Biochemist: The target is the divalent-cation tolerance protein CutA from Blastopirellula: MEAIIIYTTAASMEEAEHIADALVSGRLAACVQIMPGVRSVYNWRGKISQSEEVLCVIKTEAKRFKEIAQTVEQIHSYDVPELVAVPIVHGSINYLSWLNDQVGTES

The starting design is a 74-residue minibinder: GMSREERERLEKLRLIAEVIKLAKAILRELGIDDRGPAGREVMKAVVKEAMKMNNRALRRFIEALKRIVAELRQ

This is the structural model for those sequences.
């Protein structure tokens, strides 16, 4: 098992809830934490831009990343959404066991 | 296995995804930047309204959006 956290940002709370529901209901993610109040600052078409966004913190396994990315890209309001992952280098045994039970089934 | 309620809920997720796909297509046909203020507000409104709809309303909404896409591409 290789546990990871995937970050993606949504334009609204409603969108974040839709993403979370799709991923958890599909057993692609064990949990999605939704954190509103994110101010994003970025360069867009040569101009520094700011926007209010909602952060989705997705707990899953590395084997699910590709399917999660495909799902998010299909349902996200942005054409090119943020989708990045980091490894969970340490986790409690009981939590990691629970995570695997949620998304670690065959196929 | 899957109950009727579960099937209807999963269908709602699929229908909302289709609404989003069609709304994005409309923005592209209109040349509206999805990251710009207008595009962001349109998409936020679309998602908010779609989540309030039942599946029958969502199917009607999808058909209306398809007609708009078809007209814009003529």
């Amino acid at each position: 098992m290789e546990a990871i956290i995937i970050y993606t940002t949504a334009a609204s709370m409603e969108e974040a809830e839709h993403i979370a529901d799709a991923l958890v209901s599909g057993r692609l993610a064990a949990c999605v934490q939704i954190m509103p109040g994110v101010r994003s600052v970025y360069n867009w078409r040569g101009k520094i831009s700011q926007s209010e966004e909602v952060l989705c913190v997705i707990k899953t396994e590395a084997k699910r990343f590709k399917e999660i990315a495909q799902t998010v890209e299909q349902i996200h309001s942005y054409d090119v959404p943020e989708l990045v992952a980091v490894p969970i280098v340490h986790g409690s045994i009981n939590y990691l066991s629970w995570l695997n039970d949620q998304v670690g089934t065959e196929s | 296995g899957m109950s009727r309620e579960e099937r209807e809920r999963l269908e709602k997720l699929r229908l909302i995804a289709e609404v989003i796909k069609l709304a994005k297509a409309i923005l592209r046909e209109l040349g509206i930047d999805d990251r710009g203020p207008a595009g962001r507000e349109v998409m936020k409104a679309v998602v908010k309204e779609a989540m309030k709809m039942n599946n029958r309303a969502l199917r009607r909404f999808i058909e209306a959006l398809k007609r708009i896409v078809a007209e814009l591409r003529q």

How does it sit?

Structural biologist: Every structure and outcome here is computed, and none is measured. The binder's first helix lies against target His18, Asp21 and Ile75 and reaches Asp79. The following loop meets target Trp44, Arg45 and Tyr78, and the second helix covers target Glu14, Glu15 and Ser77.

Biochemist: What happens with the binder changes Asp34 to Thr and Pro37 to Glu?

Structural biologist: Predicted binding is stronger, making this candidate the current lead. In the loop, Thr34 keeps the hydrogen bond to target Asp79's backbone while removing a negative charge beside it, which plausibly relieves repulsion. Position 37 has no steady target contact either way, though it could contribute indirectly.

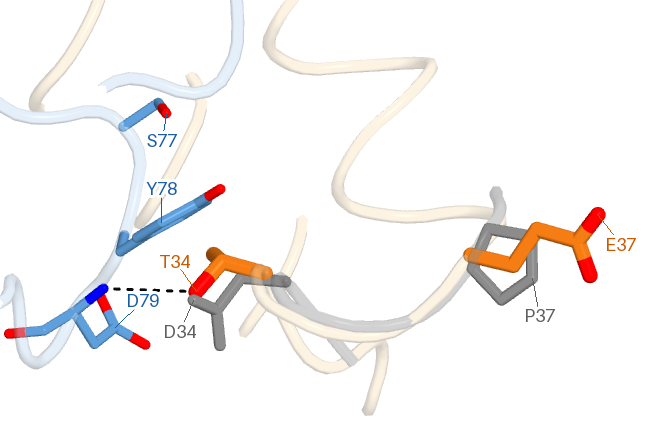
Asp34 to Thr and Pro37 to Glu, with old side chains gray, new ones orange, and target Ser77, Tyr78 and Asp79 blue. Dashes in these pictures mark polar contacts in a single prediction; the discussion ignores those that don't recur across predictions.

Biochemist: And Arg9 to Lys with Arg35 to Trp?

Structural biologist: Predicted binding is far weaker. In the current lead, the first helix's Arg9 pairs with target Asp21 and hydrogen-bonds to Ser25. The loop's Arg35 lies against target Trp44 and Tyr78 and forms a salt bridge with Glu53. Lysine has less reach and tryptophan no charge, but the candidate cannot be placed reliably enough to say what is lost.

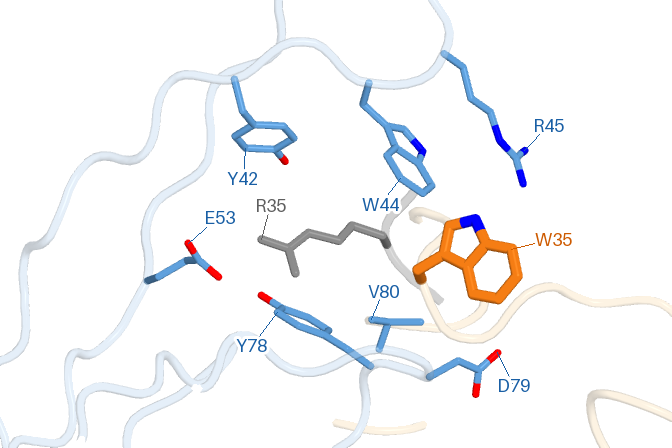
Arg35 to Trp, with target Trp44, Glu53 and Tyr78.

Biochemist: What about Arg35 to Asp and Lys48 to Gly?

Structural biologist: Binding is predicted to be much weaker, with no dependable pose. Aspartate could repel target Glu53. Glycine removes the side chain resting on target Glu14 and may loosen the second helix.

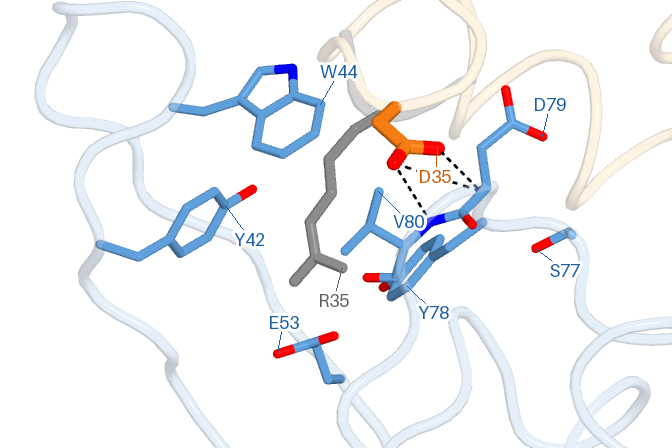
Arg35 to Asp, with target Trp44, Glu53 and Tyr78.

Biochemist: How do Ile20 to Leu and Arg28 to Tyr fare?

Structural biologist: They give far weaker predicted binding. Both positions are in the first helix, where Ile20 meets target Ile75 and Arg28 pairs with target Asp79. Leucine branches differently and tyrosine cannot form a salt bridge, so either could matter, but the new pose is uncertain.

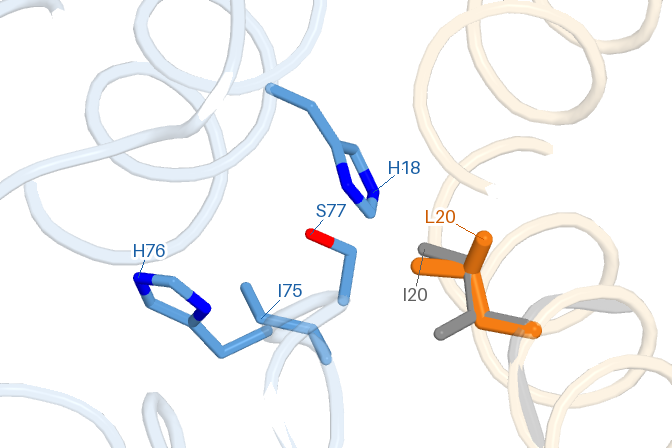
Ile20 to Leu laid onto the earlier design's pose, with target His18 and Ile75.

Biochemist: And Arg35 to His with Lys44 to Asp?

Structural biologist: Modelled binding is far weaker, and the placement is unreliable. Histidine is shorter than arginine and mostly neutral, so it probably cannot keep the bridge to target Glu53. Binder Lys44 rests on target Ala11 and Ser12, where a short acid may fit poorly.

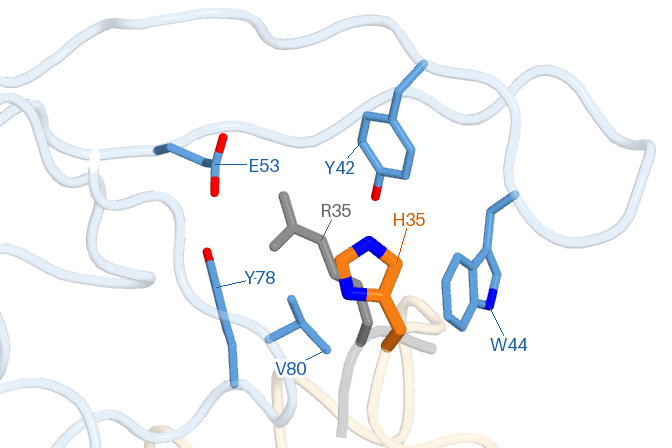
Arg35 to His, with target Trp44, Glu53 and Tyr78.

Biochemist: What does Leu13 to Ile do?

Structural biologist: Predicted binding is about the same, so Leu13 stays. Both side chains reach from the first helix to target Asp21. Isoleucine also touches target Ala22, without evident benefit.

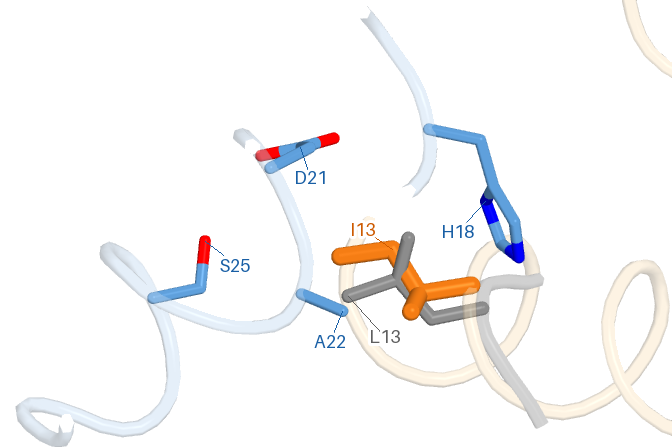
Leu13 to Ile, with target Asp21 and Ala22.

Biochemist: And Val47 to Ile?

Structural biologist: That strengthens predicted binding and is carried forward. This second-helix position still sits against target Glu14 and Glu15, and the extra carbon may fit their nonpolar stems better. Elsewhere, binder Leu13 gains packing with target His18, and binder Lys24 with target Asp79, while binder Asp33 loses its packing with target Trp44.

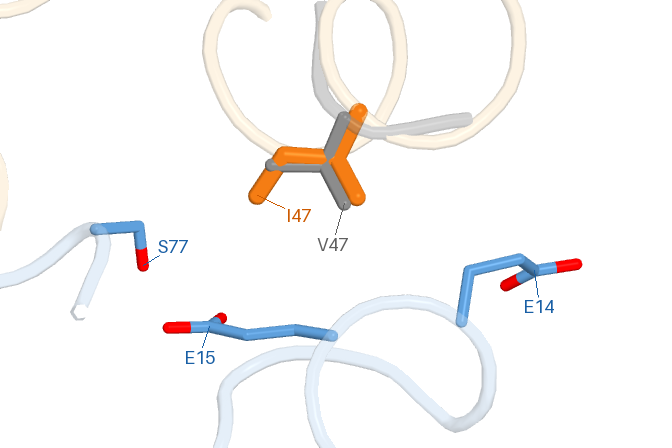
Val47 to Ile, with target Glu14, Glu15 and Ser77.

Biochemist: What about Asp33 to Glu with Gly36 to Ser?

Structural biologist: The prediction is stronger binding, and both loop changes join the current lead. Glu33 keeps the salt bridge to target Arg45 and lies against target Trp44, where aspartate made a hydrogen bond. Binder Thr34 also settles against target Tyr78 and Asp79. Position 36 has no steady contact before or after. The longer acid may reach better, or serine may restrain the loop.

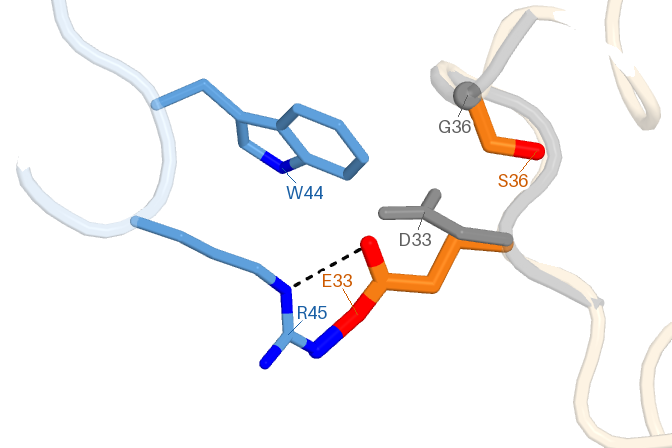
Asp33 to Glu and Gly36 to Ser, with target Trp44 and Arg45.

Biochemist: How does Lys24 to Gln fare?

Structural biologist: Predicted binding becomes far weaker. From the first helix, Lys24 hydrogen-bonds to the backbone of target His76 and lies along Ser77 and Asp79. Glutamine yields no trustworthy pose, but this single change suggests that lysine's length or charge matters beside that acid.

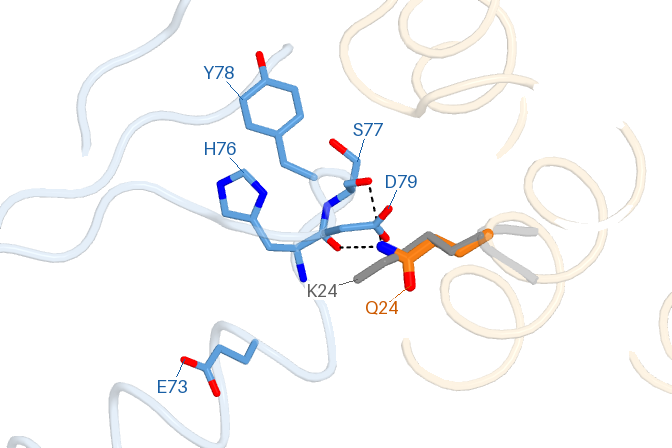
Lys24 to Gln, with target His76, Ser77 and Asp79.

Biochemist: And Ile47 to Gln with Lys48 to Phe?

Structural biologist: Much weaker binding is predicted. Both original residues rest on target Glu14, and Ile47 also meets target Glu15. A polar amide or bulky ring might spoil that fit, though the new arrangement is unresolved.

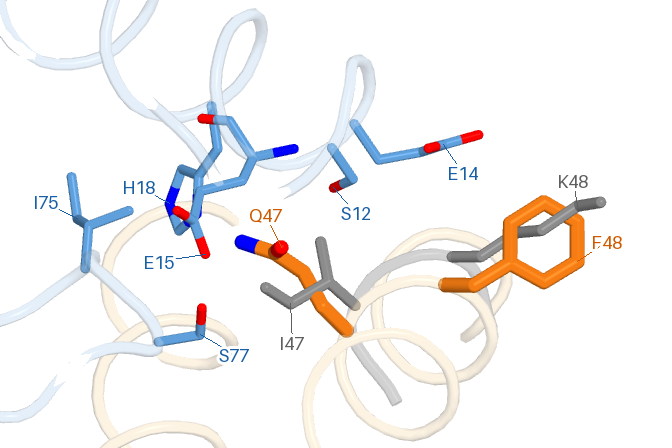
Ile47 to Gln and Lys48 to Phe, with target Glu14 and Glu15.

Biochemist: What about Leu10 to Tyr and Arg35 to Ile?

Structural biologist: Computed binding is far weaker. In the first helix, Leu10 only grazes target Ser25, whereas tyrosine presses against it and hydrogen-bonds to its backbone. Ile35 touches target Trp44 but lacks arginine's contacts with target Glu53 and Tyr78. Those losses may outweigh the gains, although neither change is isolated.

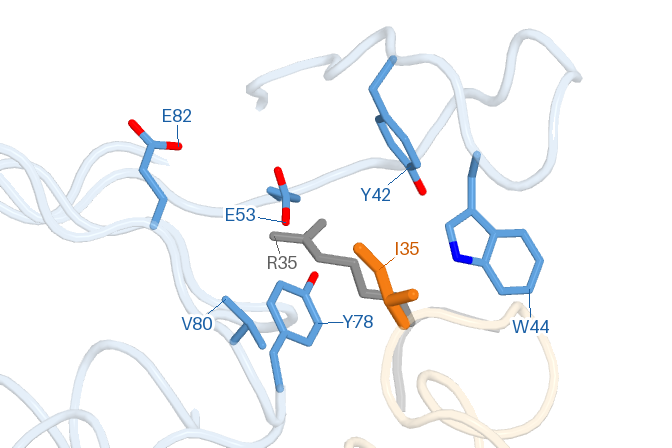
Arg35 to Ile, with target Trp44, Glu53 and Tyr78.

Biochemist: And Lys24 to Met with Arg35 to Val?

Structural biologist: This candidate's predicted binding is far weaker, without a credible pose. Methionine cannot donate lysine's hydrogen bond to target His76, and valine cannot pair with target Glu53. Losing both positive charges probably suits this acidic surface poorly.

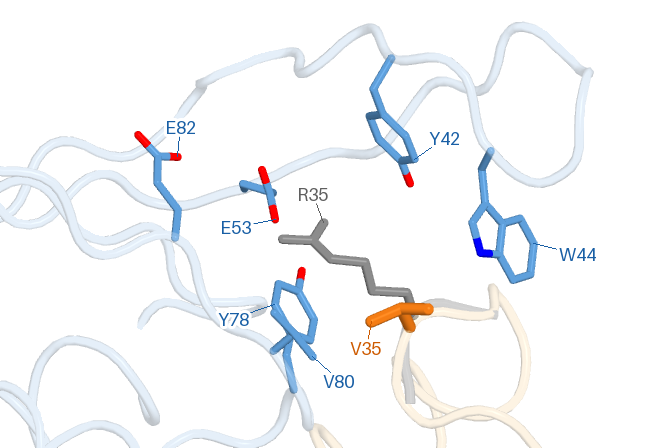
Arg35 to Val laid onto the earlier design's pose, with target Trp44, Glu53 and Tyr78.

Biochemist: What do Thr34 to Asn and Met51 to Arg do?

Structural biologist: They weaken predicted binding. Asn34 hydrogen-bonds to target Ser77 and Asp79 but gives up threonine's packing against target Tyr78 and Asp79, and binder Arg35 loses its salt bridge. In the second helix, Arg51 trades methionine's contact with target Glu14 for salt bridges to target Glu17 and Asp21. The loop's rearrangement may cost more than those bridges return.

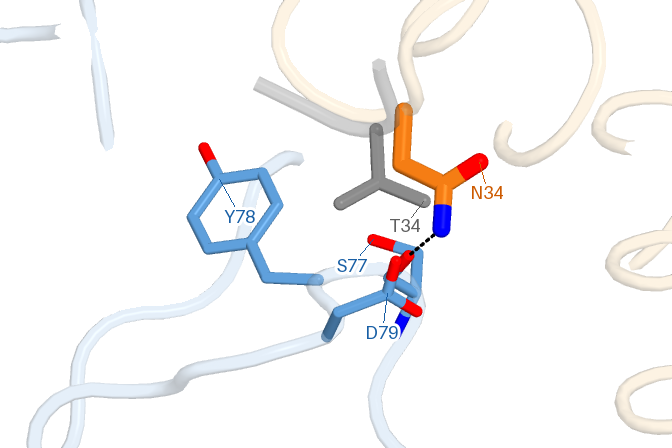
Thr34 to Asn, with target Ser77, Tyr78 and Asp79.

Biochemist: And Ala17 to Ser with Met51 to Lys?

Structural biologist: Predicted binding is stronger, and this becomes the current lead. Alanine only brushes target His18 and Ile75, whereas serine hydrogen-bonds to the histidine and sits against the isoleucine. Lys51 keeps the contact with target Glu14, hydrogen-bonds to its backbone and pairs with target Glu17. Each helix gains polar partners, so either change could be responsible.

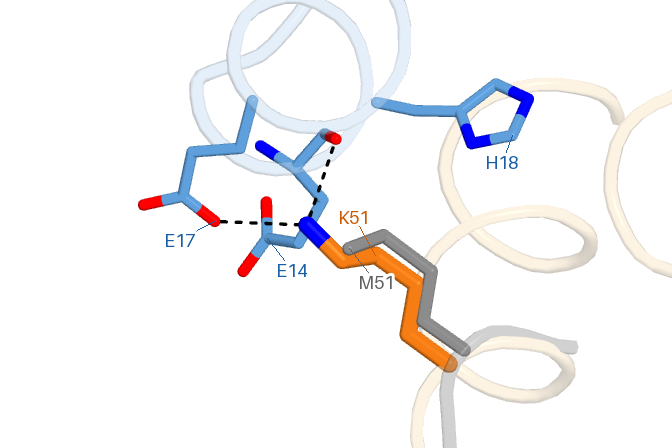
Met51 to Lys, with target Glu14, Glu17 and His18.

Biochemist: How about Leu10 to Tyr with Met43 to Ser?

Structural biologist: Binding comes out weaker in the prediction. Tyr10 again engages target Ser25, but the small Ser43 in the second helix scarcely reaches target Ser77, which methionine covers. Lost packing is a plausible cause, though tyrosine may carry its own cost.

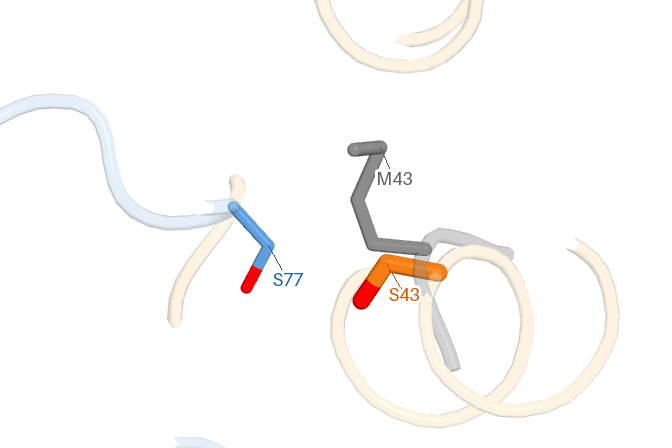
Met43 to Ser, with target Ser77.

Biochemist: And Arg35 to Asp with Arg40 to Ile?

Structural biologist: Expected binding is far weaker, with no reliable placement. In the current lead, Arg35 lies against target Trp44 and Tyr78 and hydrogen-bonds to the backbone of Val80. The second helix's Arg40 hydrogen-bonds to target Tyr78 and the backbone of Glu52. Neither replacement offers that reach or those donor groups.

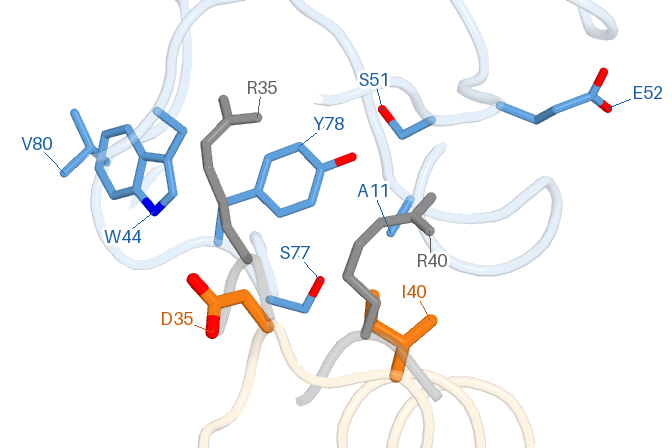
Arg35 to Asp and Arg40 to Ile, with target Trp44, Glu52, Tyr78 and Val80.

Biochemist: What does Lys48 to Ala do?

Structural biologist: It leaves predicted binding essentially unchanged, and Lys48 stays. Alanine still touches target Glu14, suggesting that neither length nor charge is needed here.

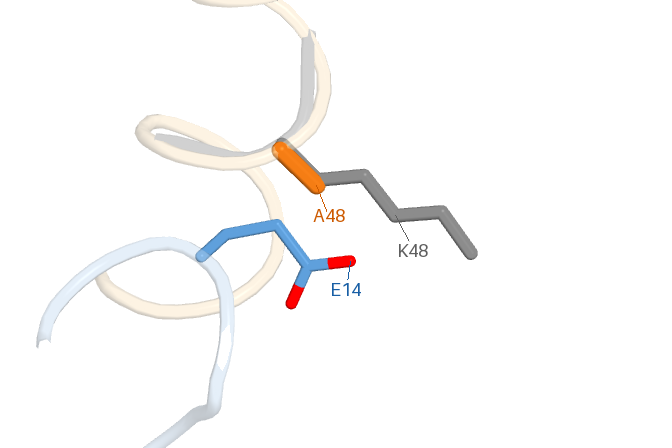
Lys48 to Ala, with target Glu14.

Biochemist: And Ile47 to Lys?

Structural biologist: Predicted binding is far weaker. Isoleucine's neighbours, target Glu14 and Glu15, might seem to invite a positive charge, yet lysine gives no convincing pose. The position probably needs compact nonpolar packing instead.

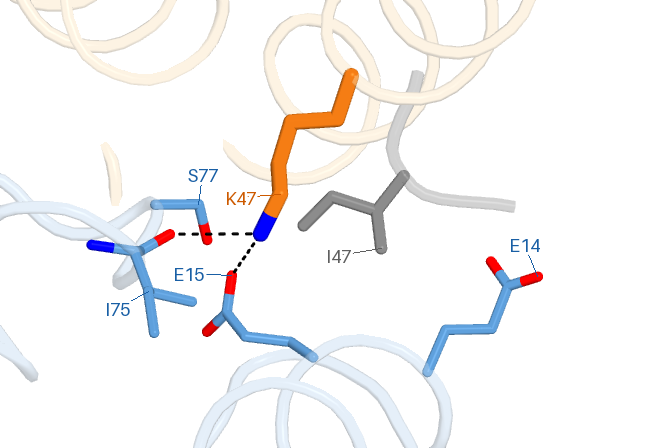
Ile47 to Lys, with target Glu14, Glu15, Ile75 and Ser77.

Biochemist: Which design comes out best overall?

Structural biologist: The one carrying Ala17 to Ser, Asp33 to Glu, Asp34 to Thr, Gly36 to Ser, Pro37 to Glu, Val47 to Ile and Met51 to Lys. Its predicted binding is far stronger than the starting design's, and its interface is modelled with confidence.

Its sequence is: GMSREERERLEKLRLISEVIKLAKAILRELGIETRSEAGREVMKAVIKEAKKMNNRALRRFIEALKRIVAELRQ

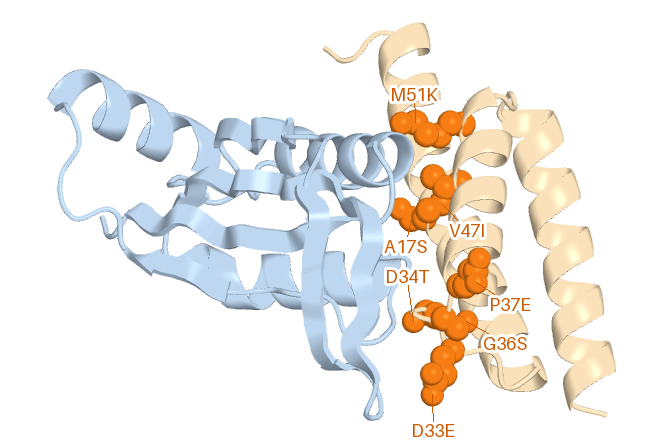
The final complex, with the target pale blue, the binder pale orange and side chains that differ from the start as orange spheres.

Biochemist: So what does this target want from a binder?

Structural biologist: The predictions favor long, positive hydrogen-bond donors around the target stretch from His76 to Val80. The clearest case is binder Lys24. Binder Arg35 also looks important, since every candidate replacing it has far weaker predicted binding, though always with a second change. The evidence for binder Arg28 and Arg40 is thinner.

For packing, they favor isoleucine at binder position 47 and, less certainly, keeping Ile20 and Met43. In the binder's loop, paired changes support Glu33 beside target Arg45 and neutral Thr34 beside target Asp79. On the helices, they support a small polar Ser17 by target His18 and a positive Lys51 by target Glu17.

Binder position 13 tolerates isoleucine, and 48 tolerates alanine. The predictions argue against stripping the central positive charges, crowding target Asp79 with an acid, or making position 47 polar merely because its neighbours are charged.